# Side chains at the interface of a RimM minibinder

A leucine on a β-strand lay at the center of this binding site, with a glutamate close by and the binder's first helix running across both. The target was the ribosome maturation factor RimM from Caldanaerobius, or possibly one domain of it, and the binder was a 92-residue miniprotein.

Target sequence: MLEYLIIGKIVKTHGIRGEVKVYPTTKDINRYDHLKWLYLEKTEQFTRYDVENVRYHKNMVILKLKGVDTREEAEKLVGGLLKVDRDHAIDLEEDEYFIGDIIDLEVYNVNGVCMGKVTDVISTGSNDVYVVNGPDGEVLIPAIKQYVKQIDIKKGMMVVEI

Starting binder: STRTTMRLLERYYRQLMRYSPDSQEAFEVLAAAIAYYKRKVENNLELVADPDSGYTPEERVAERARLEGFLARASALEAQVLAQIARIKAAQ

The predicted pose of the binder on its target:
């Protein structure tokens, strides 16, 4: 029942202390910076590992997983797929939202006039930019307190002042 | 998509220059968006170059050229945004 996102594949060992070299398959390679744990799927086994360290080399990710301490242990993981679930990923800050929860929100100005719907989100790694399409065209709104006054996912609405 | 995001970044710049040319915070958000976009394009370039990625030589050449084009556009826009931030700061 749980949905998993594949974020990479272990392609080889790295060094003698149990690190693994990962070929990332996620669009957002920075996602690895915040991982506390992940799942490895290999040969129909599905194992949770805590992440001790993450570093980058060119287009690869080098991971140290807790409990994987030798090259021999790391070799057993080669070919495995790394996965995360929706509940994991990152600790969301107050007022952080998944893009799927922001898309299609109705956008109103502070006077209650509908400006359109959110159709896209431009990621920045911090304050995103919302793309709003309505009868008067496309408007881009930075997700900062000056502009975004309220987001209510349950009501399906966003209030902006521009 | 890489093409769609680049177009939106360029549109956001034009919107800010027209309606909020003195908003330092808004231009800083745009600069962050461009930097983030550039990192993603660079990561994709590295994936395309990796022999284990599954690209044929022909696909690799074409995709690299496409991504390098977007990186150049993003770098040019970034320079304009940073120049505007500098102008705003100088006027304060």
């Amino acid at each position: 029942m749980l949905e998993y996102l594949i974020i990479g594949k272990i392609v080889k060992t790295h060094g003698i202390r149990g690190e693994v070299k990962v070929y990332p398959t996620t669009k957002d390679i920075n996602r690895y910076d915040h991982l506390k744990w992940l799942y490895l799927e290999k040969t129909e086994q599905f194992t949770r590992y805590d992440v001790e360290n993450v570093r980058y080399h060119k287009n690869m990710v080098i991971l140290k997983l807790k409990g994987v301490d030798t090259r021999e242990e790391a070799e057993k993981l080669v070919g495995g797929l790394l996965k995360v679930d929706r509940d994991h990923a990152i600790d969301l800050e107050e007022d952080e939202y998944f893009i799927g929860d922001i898309i299609d929100l109705e956008v109103y100005n502070v006077n209650g006039v509908c400006m359109g719907k959110v159709t896209d989100v431009i990621s920045t790694g911090s304050n995103d930019v919302y793309v709003v399409n309505g009868p008067d065209g496309e408007v881009l709104i930075p997700a900062i307190k000056q502009y975004v006054k309220q987001i209510d996912i349950k009501k399906g609405m966003m209030v902006v002042e521009i | 998509s890489t093409r769609t995001t680049m177009r939106l970044l360029e549109r956001y710049y034009r919107q800010l220059m027209r309606y909020s040319p003195d908003s330092q915070e808004a231009f800083e958000v745009l600069a962050a968006a461009i930097a983030y976009y550039k990192r993603k394009v660079e990561n994709n370039l590295e994936l395309v170059a990796d022999p284990d990625s599954g690209y044929t030589p022909e696909e690799r050449v074409a995709e690299r050229a496409r991504l390098e084009g977007f990186l150049a556009r993003a770098s040019a826009l970034e320079a304009q945004v940073l120049a505007q931030i500098a102008r705003i700061k100088a006027a304060q």

All structures and outcomes here were computed, and none was confirmed by experiment. Each mutant was compared with the parent sequence, meaning the best design up to that point.

## The hydrophobic patch beneath helix 1

The first mutant carried p.Leu8His in binder helix 1, where the leucine rested against target Ile122 and Val131. The substitution was predicted to be damaging, and the complex could not be modelled reliably. A polar imidazole ring was probably a poor partner for these aliphatic side chains.

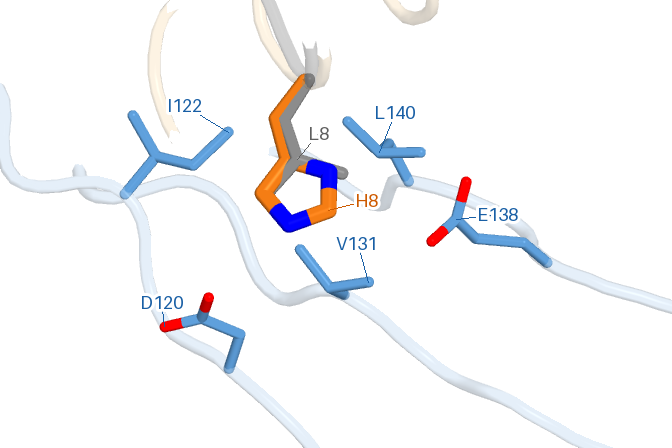
The p.Leu8His mutant is overlaid on the parent pose near target Ile122 and Val131, with the old side chain gray, the new one orange and target residues blue. Here and below, any dashes link polar atoms that lie close in one sampled model; the text follows the consensus of the predictions, so the two can differ.

In p.Leu8Ala, the same leucine over target Ile122 and Val131 was cut back to a methyl group. Predicted binding was reduced, again without a dependable pose. Since alanine is nonpolar, this suggested that the position needed enough length to cover the patch.

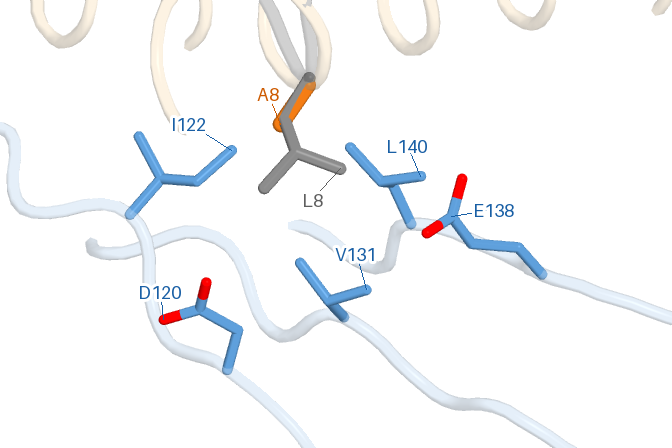
The p.Leu8Ala mutant is overlaid on the parent pose beside target Ile122, Val131 and Leu140.

## Where the two helices met the strands and loops

Binder Val29, in helix 2, touched target Pro142 and was lengthened by p.Val29Ile. This was predicted to be tolerated, with no clear gain, so the parent sequence stayed. Isoleucine kept the proline contact and reached target Ile144 as the binder shifted. The site apparently had room for another carbon but little need of it.

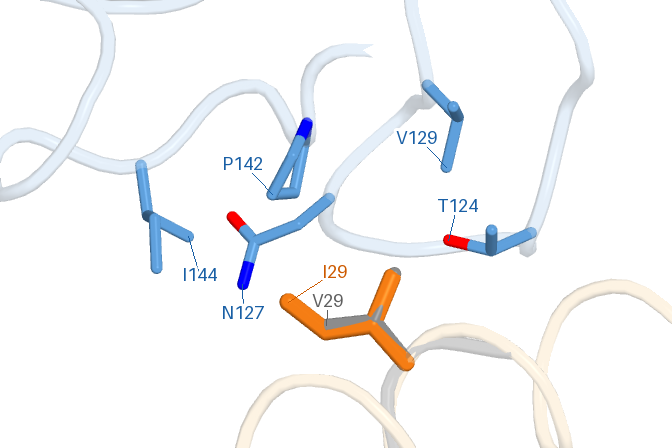
The p.Val29Ile substitution is shown near target Pro142 and Ile144, with the parent overlaid on the new pose.

The substitution p.Gln15Ala removed a helix 1 side chain that lay against target Leu140 and hydrogen-bonded to its backbone. It was computed to be unfavorable, and the binder's placement became uncertain. Alanine's side chain cannot form that bond, which may have helped align the helix with the strand.

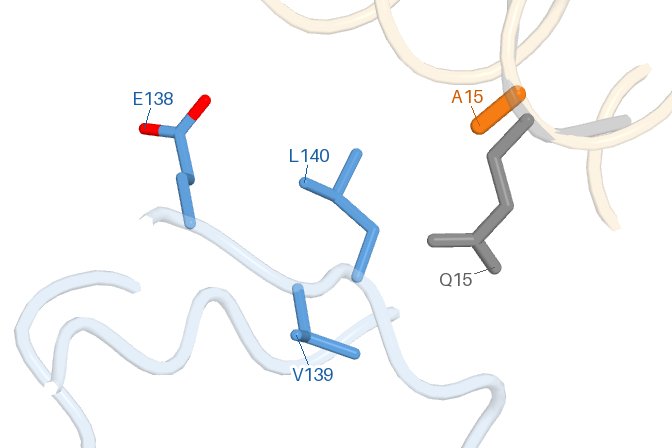
The p.Gln15Ala substitution is shown beside target Glu138, Val139 and Leu140.

Next, p.Ala33Leu enlarged the helix 2 residue that sat against target Thr124. The change was expected to hurt, and no trustworthy arrangement emerged. Where a helix approaches a loop closely, a methyl group may be all that fits.

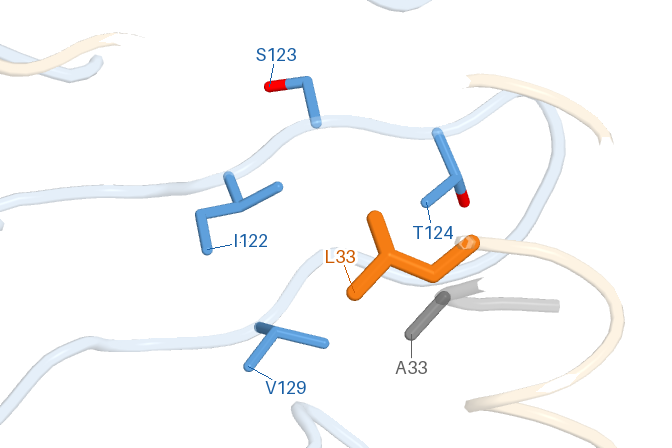
The p.Ala33Leu substitution is shown near target Ile122, Ser123, Thr124 and Val129.

Binder Leu9 shared target Ile122 with its neighbor Leu8, and p.Leu9Gln replaced it with an amide. Predicted binding was reduced, with the docking left unresolved. Glutamine presumably gave the isoleucine less nonpolar cover.

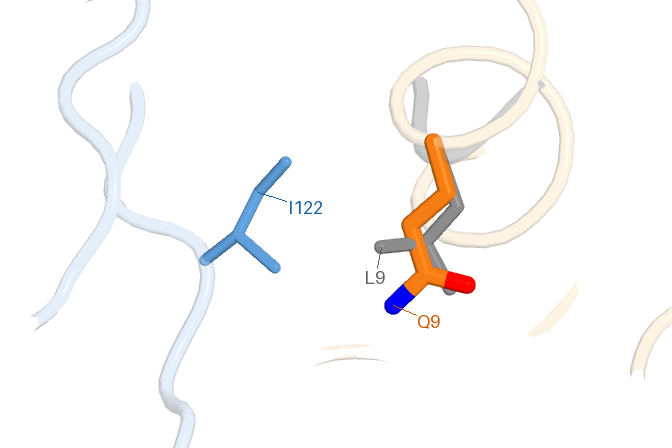
The p.Leu9Gln mutant is overlaid on the parent pose next to target Ile122.

With p.Gln15Met, the glutamine bonded to the backbone of target Leu140 gave way to a side chain of similar length. This was predicted to be damaging and yielded no reliable complex. Methionine offers bulk but no amide, so together with the alanine mutant it pointed to the hydrogen bond as the likely requirement.

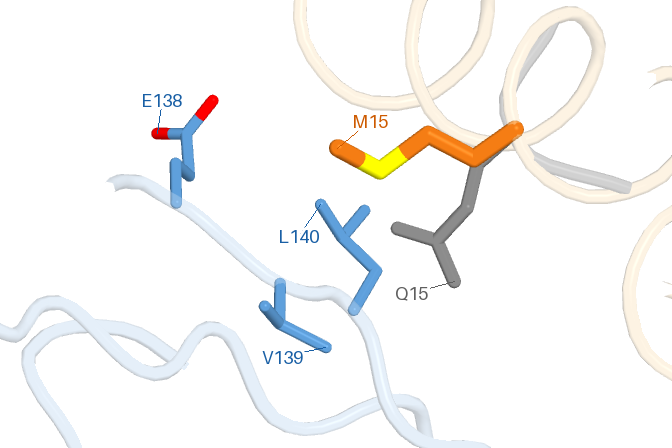
The p.Gln15Met mutant is overlaid on the parent pose along target Glu138, Val139 and Leu140.

## Helix 2 and the rim of the site

The p.Arg39Tyr mutant altered a helix 2 residue that only grazed target Thr124. Predicted binding was essentially unchanged, and the parent sequence was retained. The binder moved, and tyrosine found no lasting partner, consistent with a peripheral position.

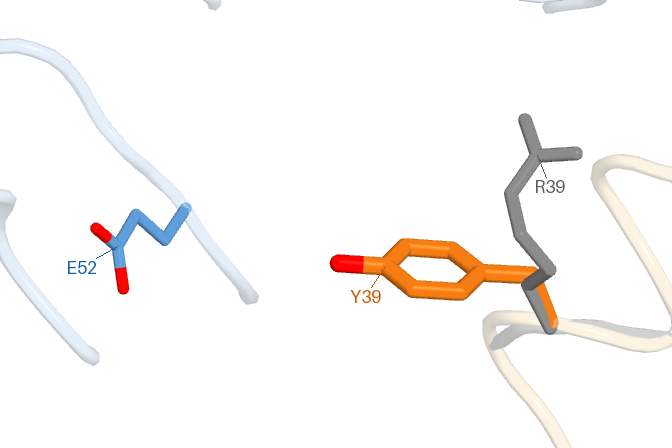
The p.Arg39Tyr substitution is shown with target Glu52, with the parent overlaid on the new pose.

One mutant combined p.Ala33Glu, p.Arg39Ile and p.Glu46Asp in helix 2. Binder Ala33 had sat against target Thr124, Arg39 had brushed it, and Glu46 had lacked a consistent partner. The combination was computed to be strongly unfavorable, and its pose could not be established. Crowding at position 33 would fit the earlier leucine result, although no substitution here was tested alone.

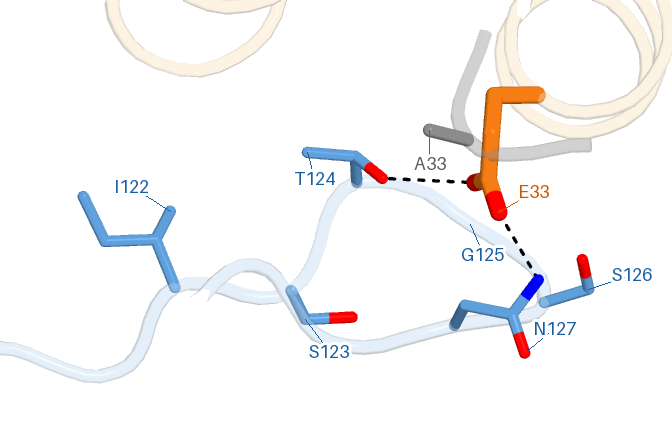
The p.Ala33Glu substitution is shown beside the target stretch from Ile122 to Asn127.

Another joined p.Leu8Asn, at the leucine covering target Ile122 and Val131, with p.Glu46Ser and p.Ser53Phe, at binder positions with no persistent target contact. The set was expected to hurt, and the modelled complex was unreliable. A short, polar asparagine plausibly left the patch uncovered, but the other substitutions may have contributed.

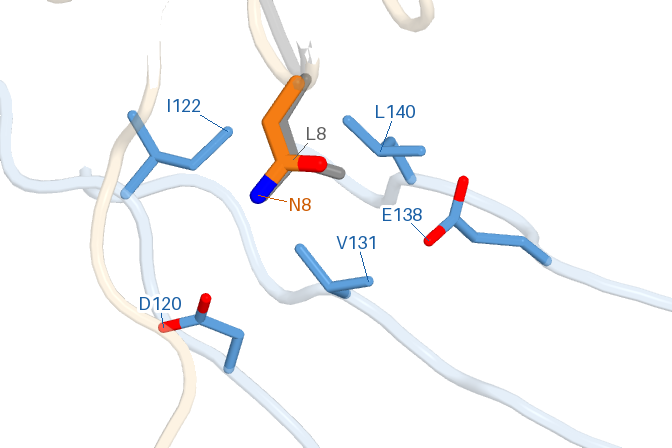
The p.Leu8Asn substitution is overlaid on the parent pose near target Ile122, Val131 and Leu140.

Binder Asn43, in helix 2, had no regular partner before p.Asn43Asp gave it a negative charge. The substitution was predicted to be tolerated, without displacing the parent sequence. In a shifted pose, the aspartate lightly touched target Arg55. Binder Tyr36 formed a hydrogen bond and Lys40 a salt bridge with target Asp33, while binder Leu47 met target His57. These additions brought no clear benefit, a reminder that new contacts need not improve a design.

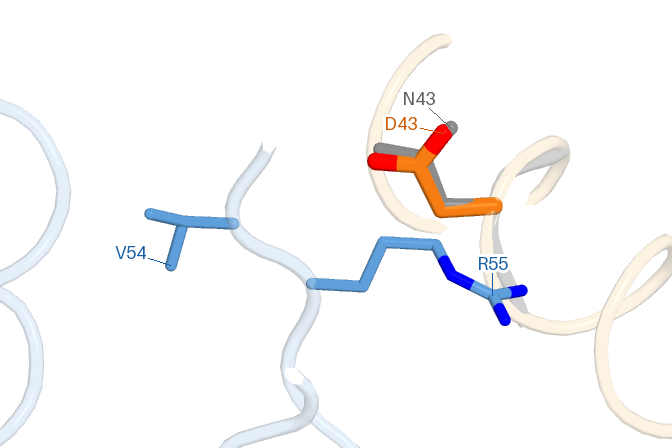
The p.Asn43Asp substitution is shown near target Val54 and Arg55, with the parent overlaid on the new pose.

Toward the start of helix 2, p.Glu25Tyr replaced a glutamate lying against target Ile144. Predicted binding was reduced, and no convincing pose was found. The rigid ring may have fitted less well than a flexible chain, though the contacts did not settle the cause.

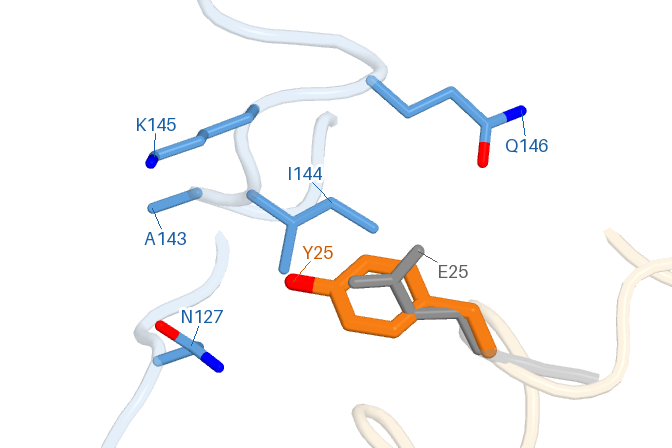
The p.Glu25Tyr mutant is overlaid on the parent pose near target Asn127, Ile144 and Gln146.

The substitution p.Asn43Phe put an aromatic ring in place of the unpartnered binder asparagine. It was predicted to be advantageous, and this mutant became the parent sequence. Phenylalanine lay against target Met60. A large nonpolar side chain probably buried surface that the shorter, polar asparagine and aspartate could not.

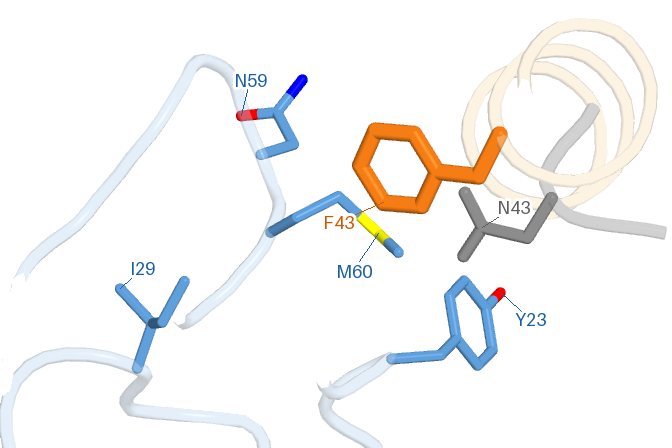
The p.Asn43Phe substitution is shown among target Tyr23, Ile29, Asn59 and Met60.

## The surface around target Leu140 and Pro142

The next mutant combined p.Leu8Arg, p.Tyr12Leu and p.Pro21Arg. In the parent sequence, binder Leu8 touched target Ile122, Val131 and Leu140, Tyr12 covered target Val129, Leu140 and Pro142, and the loop residue Pro21 had no stable partner. Predicted binding was greatly improved, and all three substitutions were carried forward.

Arg8 kept the leucine's contacts and added salt bridges to target Asp120 and Glu138. Leu12 retained the tyrosine's partners, Arg21 remained unengaged, and binder Ser23 lost a hydrogen bond to target Tyr147. Unlike histidine, alanine or asparagine, arginine could plausibly stretch a hydrocarbon stem across the patch and deliver a charge beyond it. Its share of the gain was not isolated, however.

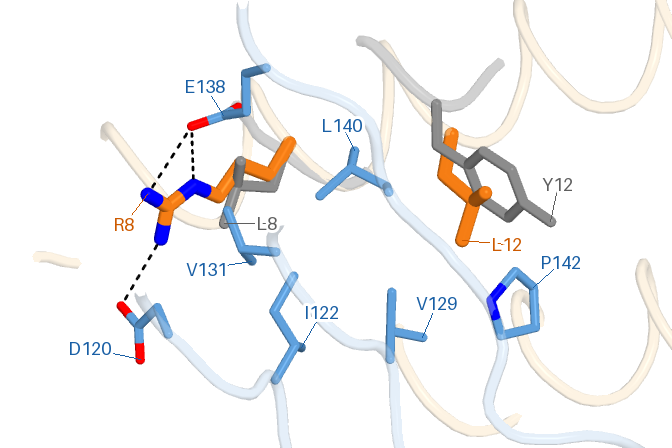
The p.Leu8Arg and p.Tyr12Leu substitutions are shown with target Asp120, Ile122, Val129, Val131, Glu138, Leu140 and Pro142.

In helix 2, p.Ala26His enlarged a residue that nestled against target Tyr147. The change was computed to be strongly unfavorable and was not kept. Histidine touched target Pro142 and Ile144 as well as Tyr147, and binder Val29 gained target Asn127, but binder Ser23 lost its hydrogen bond to target Gln146. The polar ring may have been wedged into a space better suited to a methyl group.

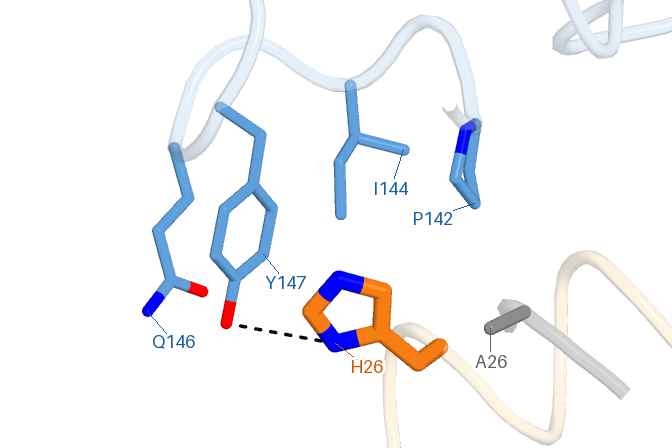
The p.Ala26His substitution is shown among target Pro142, Ile144, Gln146 and Tyr147.

Binder Arg11 formed a salt bridge with target Glu138 and leaned on Leu140 before p.Arg11Leu removed its charge. The substitution was expected to help, and it entered the parent sequence. Leucine lay against both target residues, while binder Arg8 lost its close packing with Glu138 but kept the salt bridge. With Arg8 already pairing with that glutamate, nonpolar cover at position 11 was perhaps worth more than another positive charge.

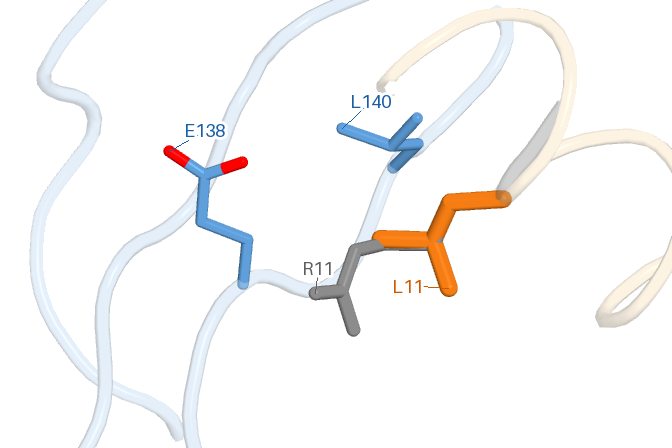
The p.Arg11Leu substitution is shown beside target Glu138 and Leu140, with the parent overlaid on the new pose.

## The interface as a whole

The best design overall carried p.Leu8Arg, p.Arg11Leu, p.Tyr12Leu, p.Pro21Arg and p.Asn43Phe. Its predicted binding was greatly improved over the starting design, and its interface was modelled with confidence.

Final binder: STRTTMRRLELLYRQLMRYSRDSQEAFEVLAAAIAYYKRKVEFNLELVADPDSGYTPEERVAERARLEGFLARASALEAQVLAQIARIKAAQ

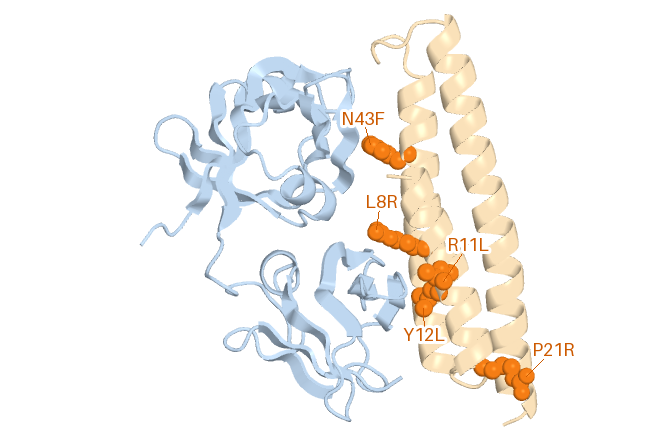
The final complex is shown with the target pale blue, the binder pale orange and the side chains that differ from the start as orange spheres.

On helix 1, the predictions favored nonpolar cover for target Ile122, Val129, Val131, Leu140 and Pro142, supplied by binder leucines 9, 11 and 12 and the stem of Arg8. They also favored polar groups with definite partners: Arg8 reaching target Asp120 and Glu138, and Gln15 bonding to the backbone of target Leu140.

On helix 2, they favored alanine at positions 26 and 33, against target Tyr147 and Thr124, and accepted valine or isoleucine at 29. Phenylalanine was preferred at 43, although its partners changed from target Met60 to Asn53 and Lys64 in the final model, leaving its exact seat uncertain. That model also placed binder Tyr36 along target Ser123 to Gly125, Leu47 against target Glu19 and Arg55, and Asp52 in a salt bridge with target Arg71. Binder Ser20 and Ser23 hydrogen-bonded to target Tyr147 and Gln146, respectively.

The predictions argued against histidine or short side chains at binder position 8, glutamine at 9, loss of the amide at 15, tyrosine at 25, and added bulk at 26 or 33.